The site on this PH domain-containing protein from Cellulophaga mixes two kinds of chemistry. Aromatic and aliphatic side chains lie across its helices and a C-terminal loop, with glutamates, lysines and an aspartate scattered among them. A binder has to cover the greasy parts while leaving the charged groups either a partner or access to water.

The target sequence is: MRTFNLTESDTTILLKKDKAEIENWIENLEFINTELEYFTEIETKILKDNSINQLIQTLKRGNTLKLGILYRCESNMSKIRECDSMQCDTYYLNNHEKNRTSYLEHMKLCYQLKTKIYDNLLKFKVT

The starting design, a 64-residue minibinder, is: SLEEAFALYEQAKTTGSPKFLLELAEYGIENYGDDDDDDDEDEEEEPEEWQELLRSAVRAMMAQ

A model of the two together, with the target as the first chain:
């Protein structure tokens, strides 16, 4: 039975894919920032629901934190070409997997908030 | 007017941003909510048309 080991070309391909993912995730989180600002106004002016307000504020903080982490990762990815060891490459690949898990969990929570807000807008009636 | 609300709905179908939902909801609150003193009552775009337009816009956003 054979096991596969990562080669230098495999590692380079994975790092290029991870860099592209980080760039895409940053774009998505920047859009979510603008969404959350509109959701804040919708809650404040329309829904007036404290539990929704608390969810929005929690996700705004999380979104800002994740953007900061990803901006730093993006900056460090531009330095990877100066890193010429398998241990350095493995470090970046492993850190990226942690970031992917954290990103996907955050996106799920943002989707759940969005659904909750829109469900409440469907019930909204002017008094 | 409802023509403006319909334009906001059409914009919603193309942008994906919730900005138009906020604007549409604010329009309804302002035009069908608490009136100021002296305004005339008669002016009457029906809140049911507006509410259906808002719900349609929300459903469009949920379908994206």
């Amino acid at each position: 039975m054979r096991t596969f080991n990562l080669t230098e070309s495999d590692t380079t391909i994975l790092l290029k894919k991870d860099k592209a993912e980080i760039e895409n995730w940053i774009e998505n989180l920047e859009f979510i920032n603008t969404e959350l600002e509109y959701f804040t106004e919708i809650e404040t002016k329309i829904l007036k629901d404290n539990s929704i307000n608390q969810l929005i504020q929690t996700l705004k903080r999380g979104n800002t934190l994740k953007l900061g982490i990803l901006y730093r990762c993006e900056s460090n990815m531009s330095k990877i070409r100066e890193c010429d060891s398998m241990q350095c490459d493995t470090y970046y690949l492993n850190n990226h997997e942690k970031n992917r898990t954290s990103y996907l969990e955050h996106m799920k929570l943002c989707y759940q908030l969005k659904t909750k807000i829109y469900d409440n807008l469907l019930k909204f009636k002017v008094t | 007017s409802l023509e403006e609300a319909f334009a906001l709905y059409e914009q919603a179908k193309t942008t994906g941003s919730p900005k138009f939902l906020l604007e549409l909801a604010e329009y309804g609150i302002e035009n069908y909510g608490d009136d100021d003193d002296d305004d005339d009552e008669d002016e009457e775009e029906e809140p049911e048309e507006w509410q259906e337009l808002l719900r349609s816009a929300v459903r469009a956003m949920m379908a994206q």

All structures and changes in binding described here come from computational prediction, and none has been observed experimentally.

The binder meets the target with its second and third helices. On helix 2, Pro18 rests against the target's Glu35, Tyr38 and Phe39, Leu22 against its Glu41 and Ile42, and Ala25 against its Ile46. On helix 3, Trp50 lies on the target's Phe124 and Val126, while Val58, Arg59, Met61 and Met62 together cover its Tyr118, Leu121 and Leu122. Each candidate makes one substitution in the binder and is compared with the template, meaning the best design so far.

Leu21 to Met, in helix 2, ranks worse than the starting design. The leucine sits against the target's Tyr118, whereas methionine gives up that contact and only grazes the target's Leu121. The binder's Ile29 also comes away from the target's Ile46. Both side chains are hydrophobic, so the likely issue is shape, with branched leucine meeting the ring better than a slender, flexible chain. Leu21 stays.

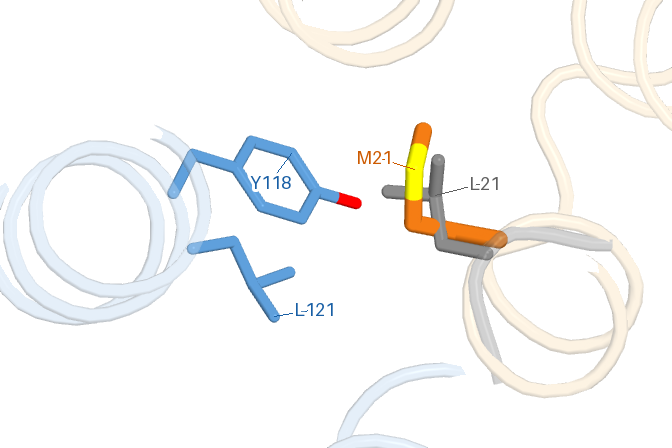
Leu21 to Met beside the target's Tyr118 and Leu121, with the old side chain in gray, the new one in orange and target residues in blue. Each close-up shows one of several predicted models, with close polar atoms joined by dashes; only those that persist from model to model count as bonds in the text.

With Ser17 to Asn, the candidate ranks better. This loop position comes just before helix 2. Serine brushes the target's Tyr38, and asparagine extends that light touch to the target's Thr34. Elsewhere, the binder's Leu21 gains contact with the target's Leu121, and Ile29 again leaves the target's Ile46, so that loss need not be harmful. A slightly longer polar group may suit this edge of the site, though such faint contacts explain little. Asn17 enters the template.

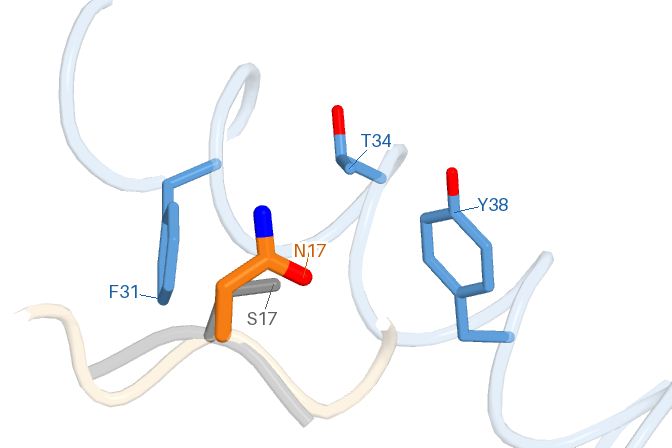
Ser17 to Asn, shown with the target's Phe31, Thr34 and Tyr38.

Asn17 to Met ranks far worse. Methionine actually makes fuller contact, lying against the target's Phe31, Thr34, Glu35 and Tyr38. The binder's Ile29 returns to the target's Ile46, while Leu21 loses the target's Leu121. Perhaps a nonpolar chain covers the target's hydroxyl and carboxylate groups without offering a good hydrogen bond in return. It also cannot cap the start of a helix as serine and asparagine can. Asn17 is kept.

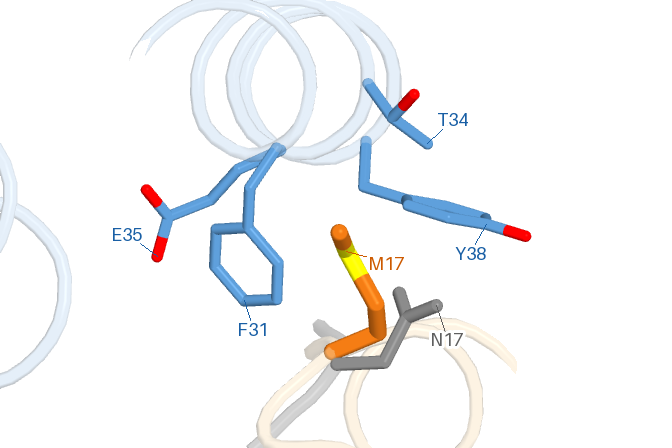
Asn17 to Met among the target's Phe31, Thr34, Glu35 and Tyr38.

Changing Pro47 to Arg, at the start of helix 3, gives a candidate that ranks better. Neither residue holds a steady contact with the target, so the interface does not account for the gain. The position follows a long run of the binder's own aspartates and glutamates, and a positive charge might ease their repulsion, but that is conjecture. Arg47 is carried forward alongside Asn17.

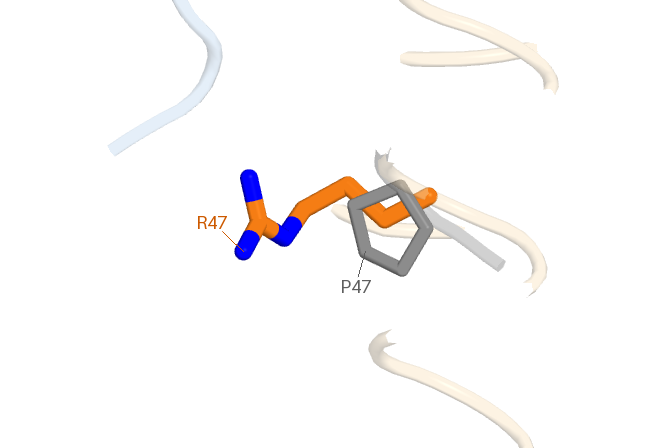
Pro47 to Arg, with no target residue near enough to be drawn.

Lys19 to Trp ranks worse. Either side chain at this helix 2 position leans on the target's Tyr38. With tryptophan, the binder's Leu22 picks up the target's Ile46, but Pro18 loses the target's Glu35. Lysine can lay its flexible stem along a ring and leave its charge in water, while the rigid indole may nudge this end of the helix out of place. The template keeps its lysine.

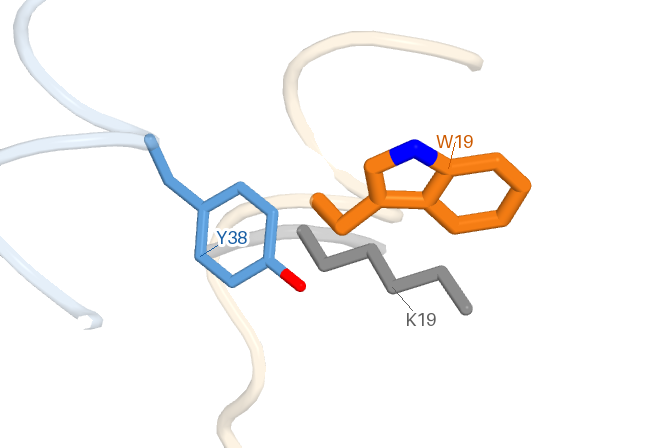
Lys19 to Trp next to the target's Tyr38.

A far worse ranking follows Met61 to Tyr, near the end of helix 3. Both residues contact the target's Tyr118, so the drop is not explained by a lost partner. One possibility is that methionine molds itself around that ring in a way a second stiff ring cannot. Met61 remains.

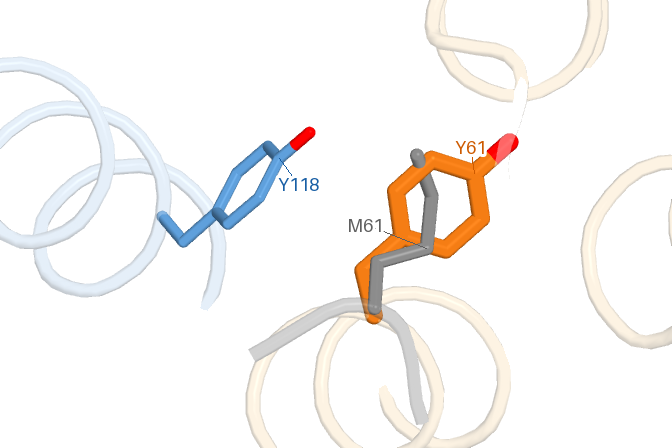
Met61 to Tyr against the target's Tyr118.

Lys19 to Val ranks worse than the template. Valine still touches the target's Tyr38, just as lysine and tryptophan do. Since a small and a large hydrophobic replacement both fall short, bulk alone is an unlikely cause. What both lack is lysine's flexibility and positive charge, which may matter near the acidic residues of this target helix. Lys19 is retained.

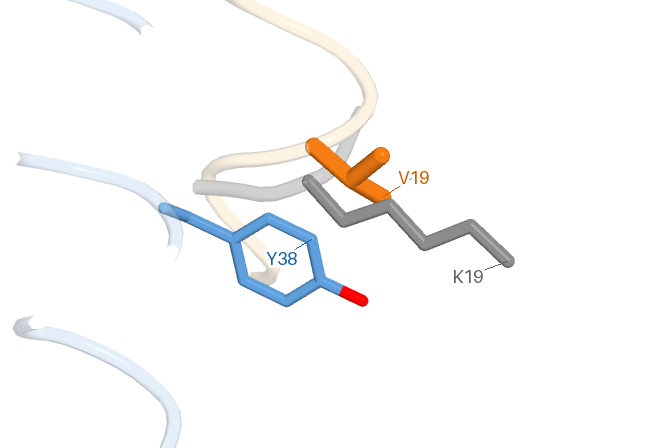
Lys19 to Val alongside the target's Tyr38.

The candidate with Leu22 to Asn ranks far worse. From within helix 2, leucine spans the target's Glu41 and Ile42, but asparagine reaches only Ile42. The binder's Ile29 regains the target's Ile46, and Gln51 loses a hydrogen bond that it makes in the template to the backbone of the target's Phe124. An amide pressed against isoleucine probably sheds water without compensation, and asparagine is a weaker helix former too. Leu22 stays in place.

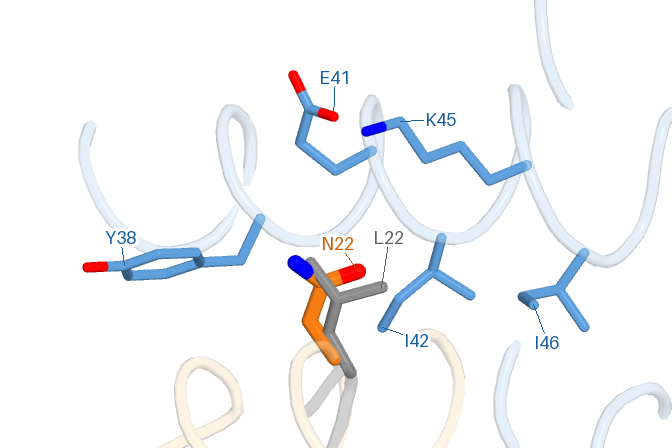
Leu22 to Asn, surrounded by the target's Tyr38, Glu41, Ile42, Lys45 and Ile46.

Gly33 to Ala, in the loop after helix 2, leaves the ranking about the same. Glycine skims the target's Val126 and Thr127, and alanine skims only Val126. The added methyl seems to matter little at this fringe, and the template is unchanged.

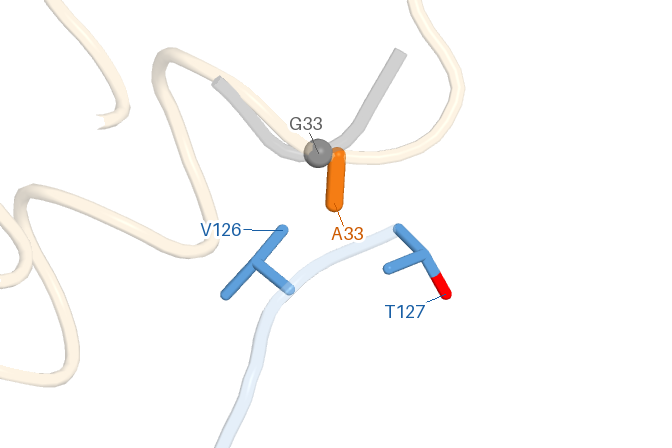
Gly33 to Ala near the target's Val126 and Thr127.

Leu22 to Asp ranks far worse. Aspartate keeps contact with the target's Ile42 and forms a salt bridge with its Lys45, but no longer rests on its Glu41. The hydrogen bond from the binder's Gln51 to the target's Phe124 disappears, as it does with asparagine. The ion pair apparently cannot repay the cost of putting a short polar group where leucine covered a nonpolar surface. The substitution is dropped.

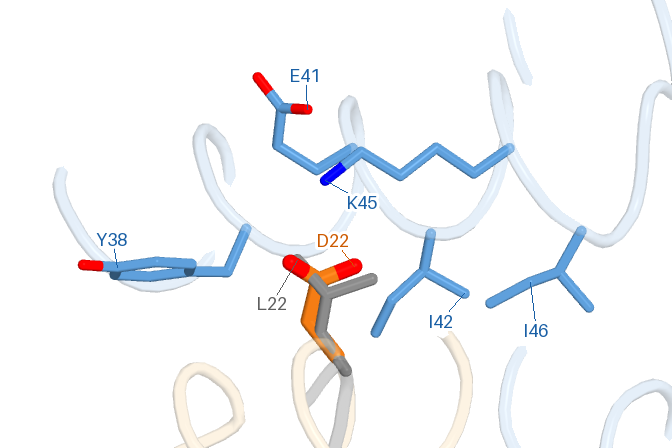
Leu22 to Asp, with the target's Tyr38, Glu41, Ile42, Lys45 and Ile46.

For Met62 to Arg, at the end of helix 3, the ranking hardly moves. Arginine preserves methionine's contact with the target's Tyr118 and adds a salt bridge to its Asp119. The long stem can plausibly stand in for methionine, while an ion pair near solvent often gains little over the hydration it replaces. Met62 stays in the template.

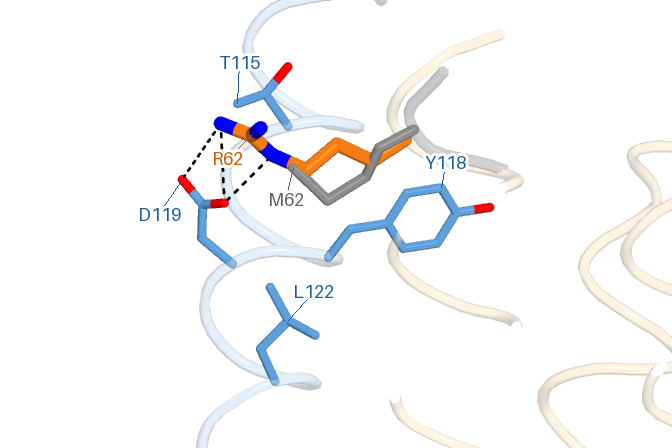
Met62 to Arg, shown with the target's Thr115, Tyr118, Asp119 and Leu122.

Tyr32 to Phe also ranks about level with the template. At the end of helix 2, either ring makes only glancing contact with the target's Val126, which suggests that the hydroxyl does little for the interface. Tyr32 is left as it is.

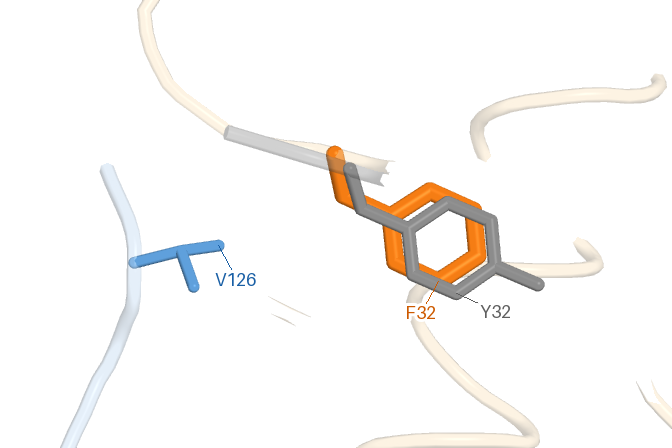
Tyr32 to Phe beside the target's Val126.

Leu54 to Phe, in the middle of helix 3, ranks better. Leucine only just reaches the target's Phe124, whereas phenylalanine settles against both that ring and the target's Leu121. Contact with the target's Leu122 is gained by the binder's Met62 and lost by its Arg55. The larger ring probably fills space that leucine left open, and here the newly contacted side chains are entirely nonpolar. Phe54 joins Asn17 and Arg47 in the template.

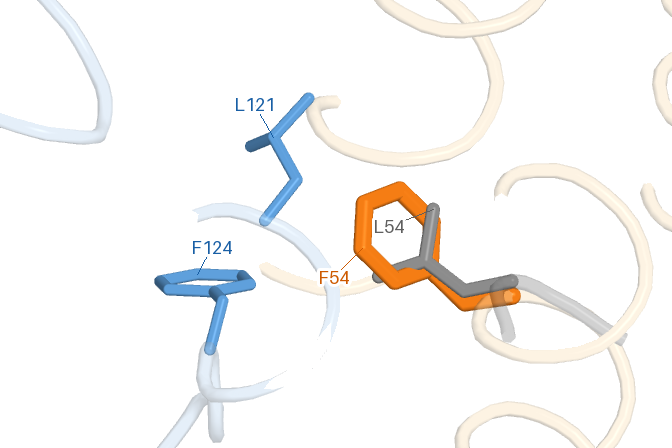
Leu54 to Phe against the target's Leu121 and Phe124.

Ala25 to Pro ranks far worse. Proline keeps alanine's contact with the target's Ile46 and adds the target's Phe124, but the surroundings rearrange. The binder's Phe54 loses that same Phe124, and Arg47 loses a contact with the target's Val126 that it has acquired in the current template. The binder's Leu21 and Arg55 gain the target's Leu121 and Leu122 respectively, and Glu26 moves away from the like-charged Glu41 of the target. Proline has no backbone NH, so it likely distorts the middle of helix 2 enough to outweigh those gains. Ala25 is kept.

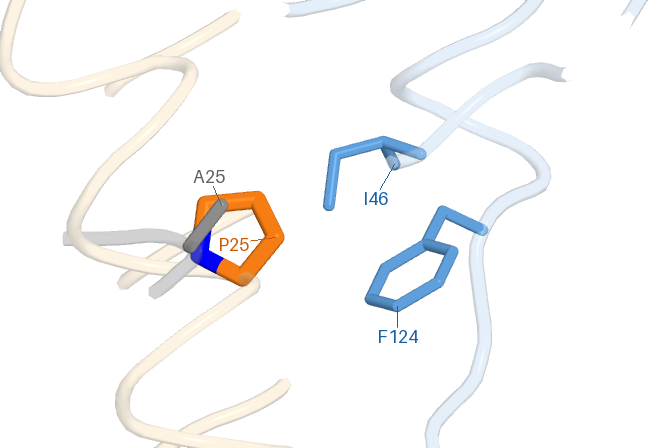
Ala25 to Pro, with the target's Ile46 and Phe124.

Asn17 to His makes no real difference to the ranking. In this template asparagine lightly touches the target's Phe31, Thr34 and Tyr38. Histidine presses on these and on the target's Glu35 and hydrogen-bonds to Thr34, while the binder's Leu22 gains the target's Tyr38. Methionine covered the same residues in an earlier template and fared much worse, suggesting that a larger side chain is tolerated here if it can hydrogen-bond. Asn17 remains.

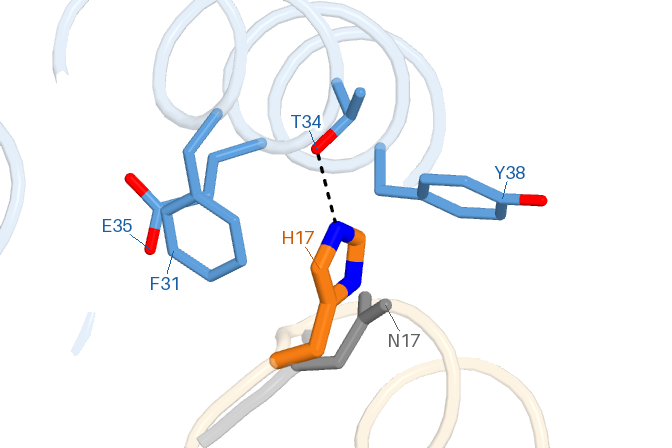
Asn17 to His among the target's Phe31, Thr34, Glu35 and Tyr38.

With Arg55 to Val in helix 3, the candidate ranks far worse. The prediction no longer places the binder on the target with any confidence, so valine's contacts cannot be read. In the template, arginine lies near the target's Lys125, a like charge whose removal might have seemed helpful. In the starting design it hydrogen-bonds to the backbone of the target's Leu122, so its reach and donor groups may matter, as may valine's poorer fit to a helix. The cause is uncertain, and Arg55 stays.

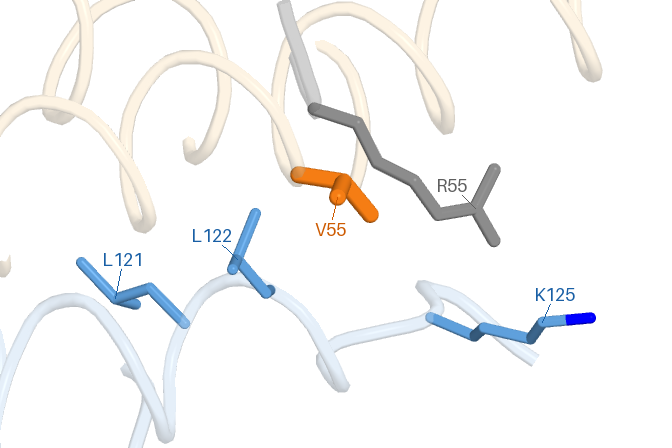
Arg55 to Val, with the variant laid onto the template's pose near the target's Leu121, Leu122 and Lys125.

Leu22 to Pro ranks far worse as well. Like leucine, proline contacts the target's Glu41 and Ile42. The binder's Leu21 gains the target's Ile42, and Pro18 loses the target's Glu35. Proline, asparagine and aspartate all offer less nonpolar reach than leucine and all support a helix less well, so either shortcoming could underlie their shared result. The template retains Leu22.

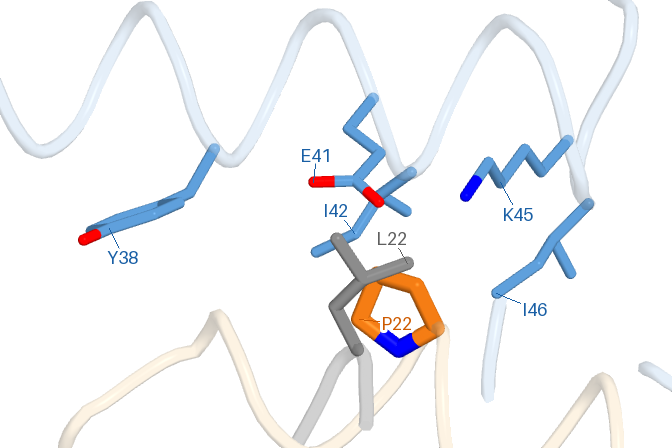
Leu22 to Pro, with the target's Tyr38, Glu41, Ile42, Lys45 and Ile46.

Reversing a charge in helix 2 with Glu26 to Arg ranks worse. Glutamate pairs with the target's Lys45 while sitting near its Glu41. Arginine swaps these roles, pairing with Glu41 and approaching Lys45. Each arrangement combines attraction with repulsion, so the contacts alone do not settle the preference, though the shorter glutamate may have better geometry. Glu26 is kept.

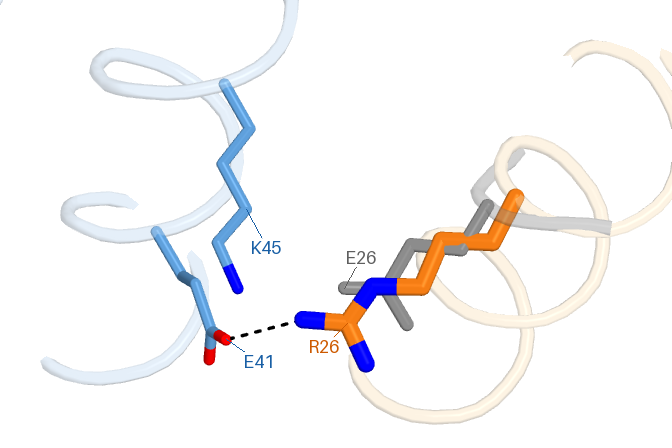
Glu26 to Arg beside the target's Glu41 and Lys45.

Gly33 to Ala, tried again now that the template carries Phe54, ranks about the same. This time glycine's faint touch on the target's Val126 becomes firm contact with alanine. That small peripheral patch brings no clear predicted benefit, and Gly33 stays.

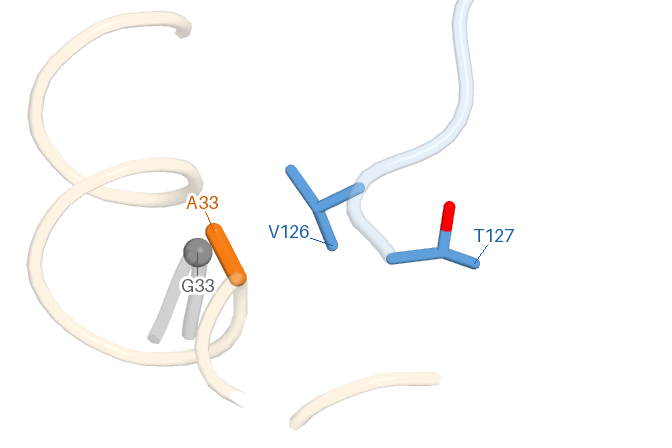
Gly33 to Ala in the Phe54 template, near the target's Val126 and Thr127.

The best design overall combines Ser17 to Asn, Pro47 to Arg and Leu54 to Phe. It ranks far better than the starting design, and its interface is predicted with confidence.

Its sequence is: SLEEAFALYEQAKTTGNPKFLLELAEYGIENYGDDDDDDDEDEEEEREEWQELFRSAVRAMMAQ

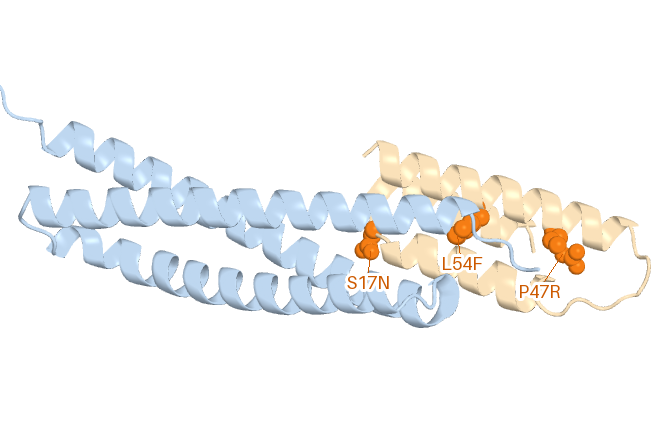
The whole final complex, with the target in pale blue, the binder in pale orange and the side chains that differ from the start as orange spheres.

For this target, the predictions favor two unbroken helices presenting well-fitted nonpolar side chains. On binder helix 2, that means leucine at 21 against the target's Tyr118, leucine at 22 over its Ile42, and alanine at 25 against its Ile46. On helix 3, they favor an aromatic ring at 54 for the target's Leu121 and Phe124, and flexible methionine at 61 for its Tyr118. The binder's Pro18, Trp50 and Val58 also carry the modelled interface, although none was varied.

Around that core, the predictions prefer a hydrogen-bonding residue such as asparagine or histidine at binder position 17, lysine at 19 beside the target's Tyr38, and glutamate at 26 facing its Lys45. Arginine is favored at 47 and 55 for less clear reasons, and positions 32, 33 and 62 tolerate the changes tried. The predictions argue against proline at 22 or 25, short polar groups at 22, hydrophobic replacements at 17, 19 or 55, methionine at 21 and tyrosine at 61. Extra contacts or salt bridges do not reliably improve predicted binding here, and the clearest gain in packing comes from placing a nonpolar ring against an equally nonpolar part of the target.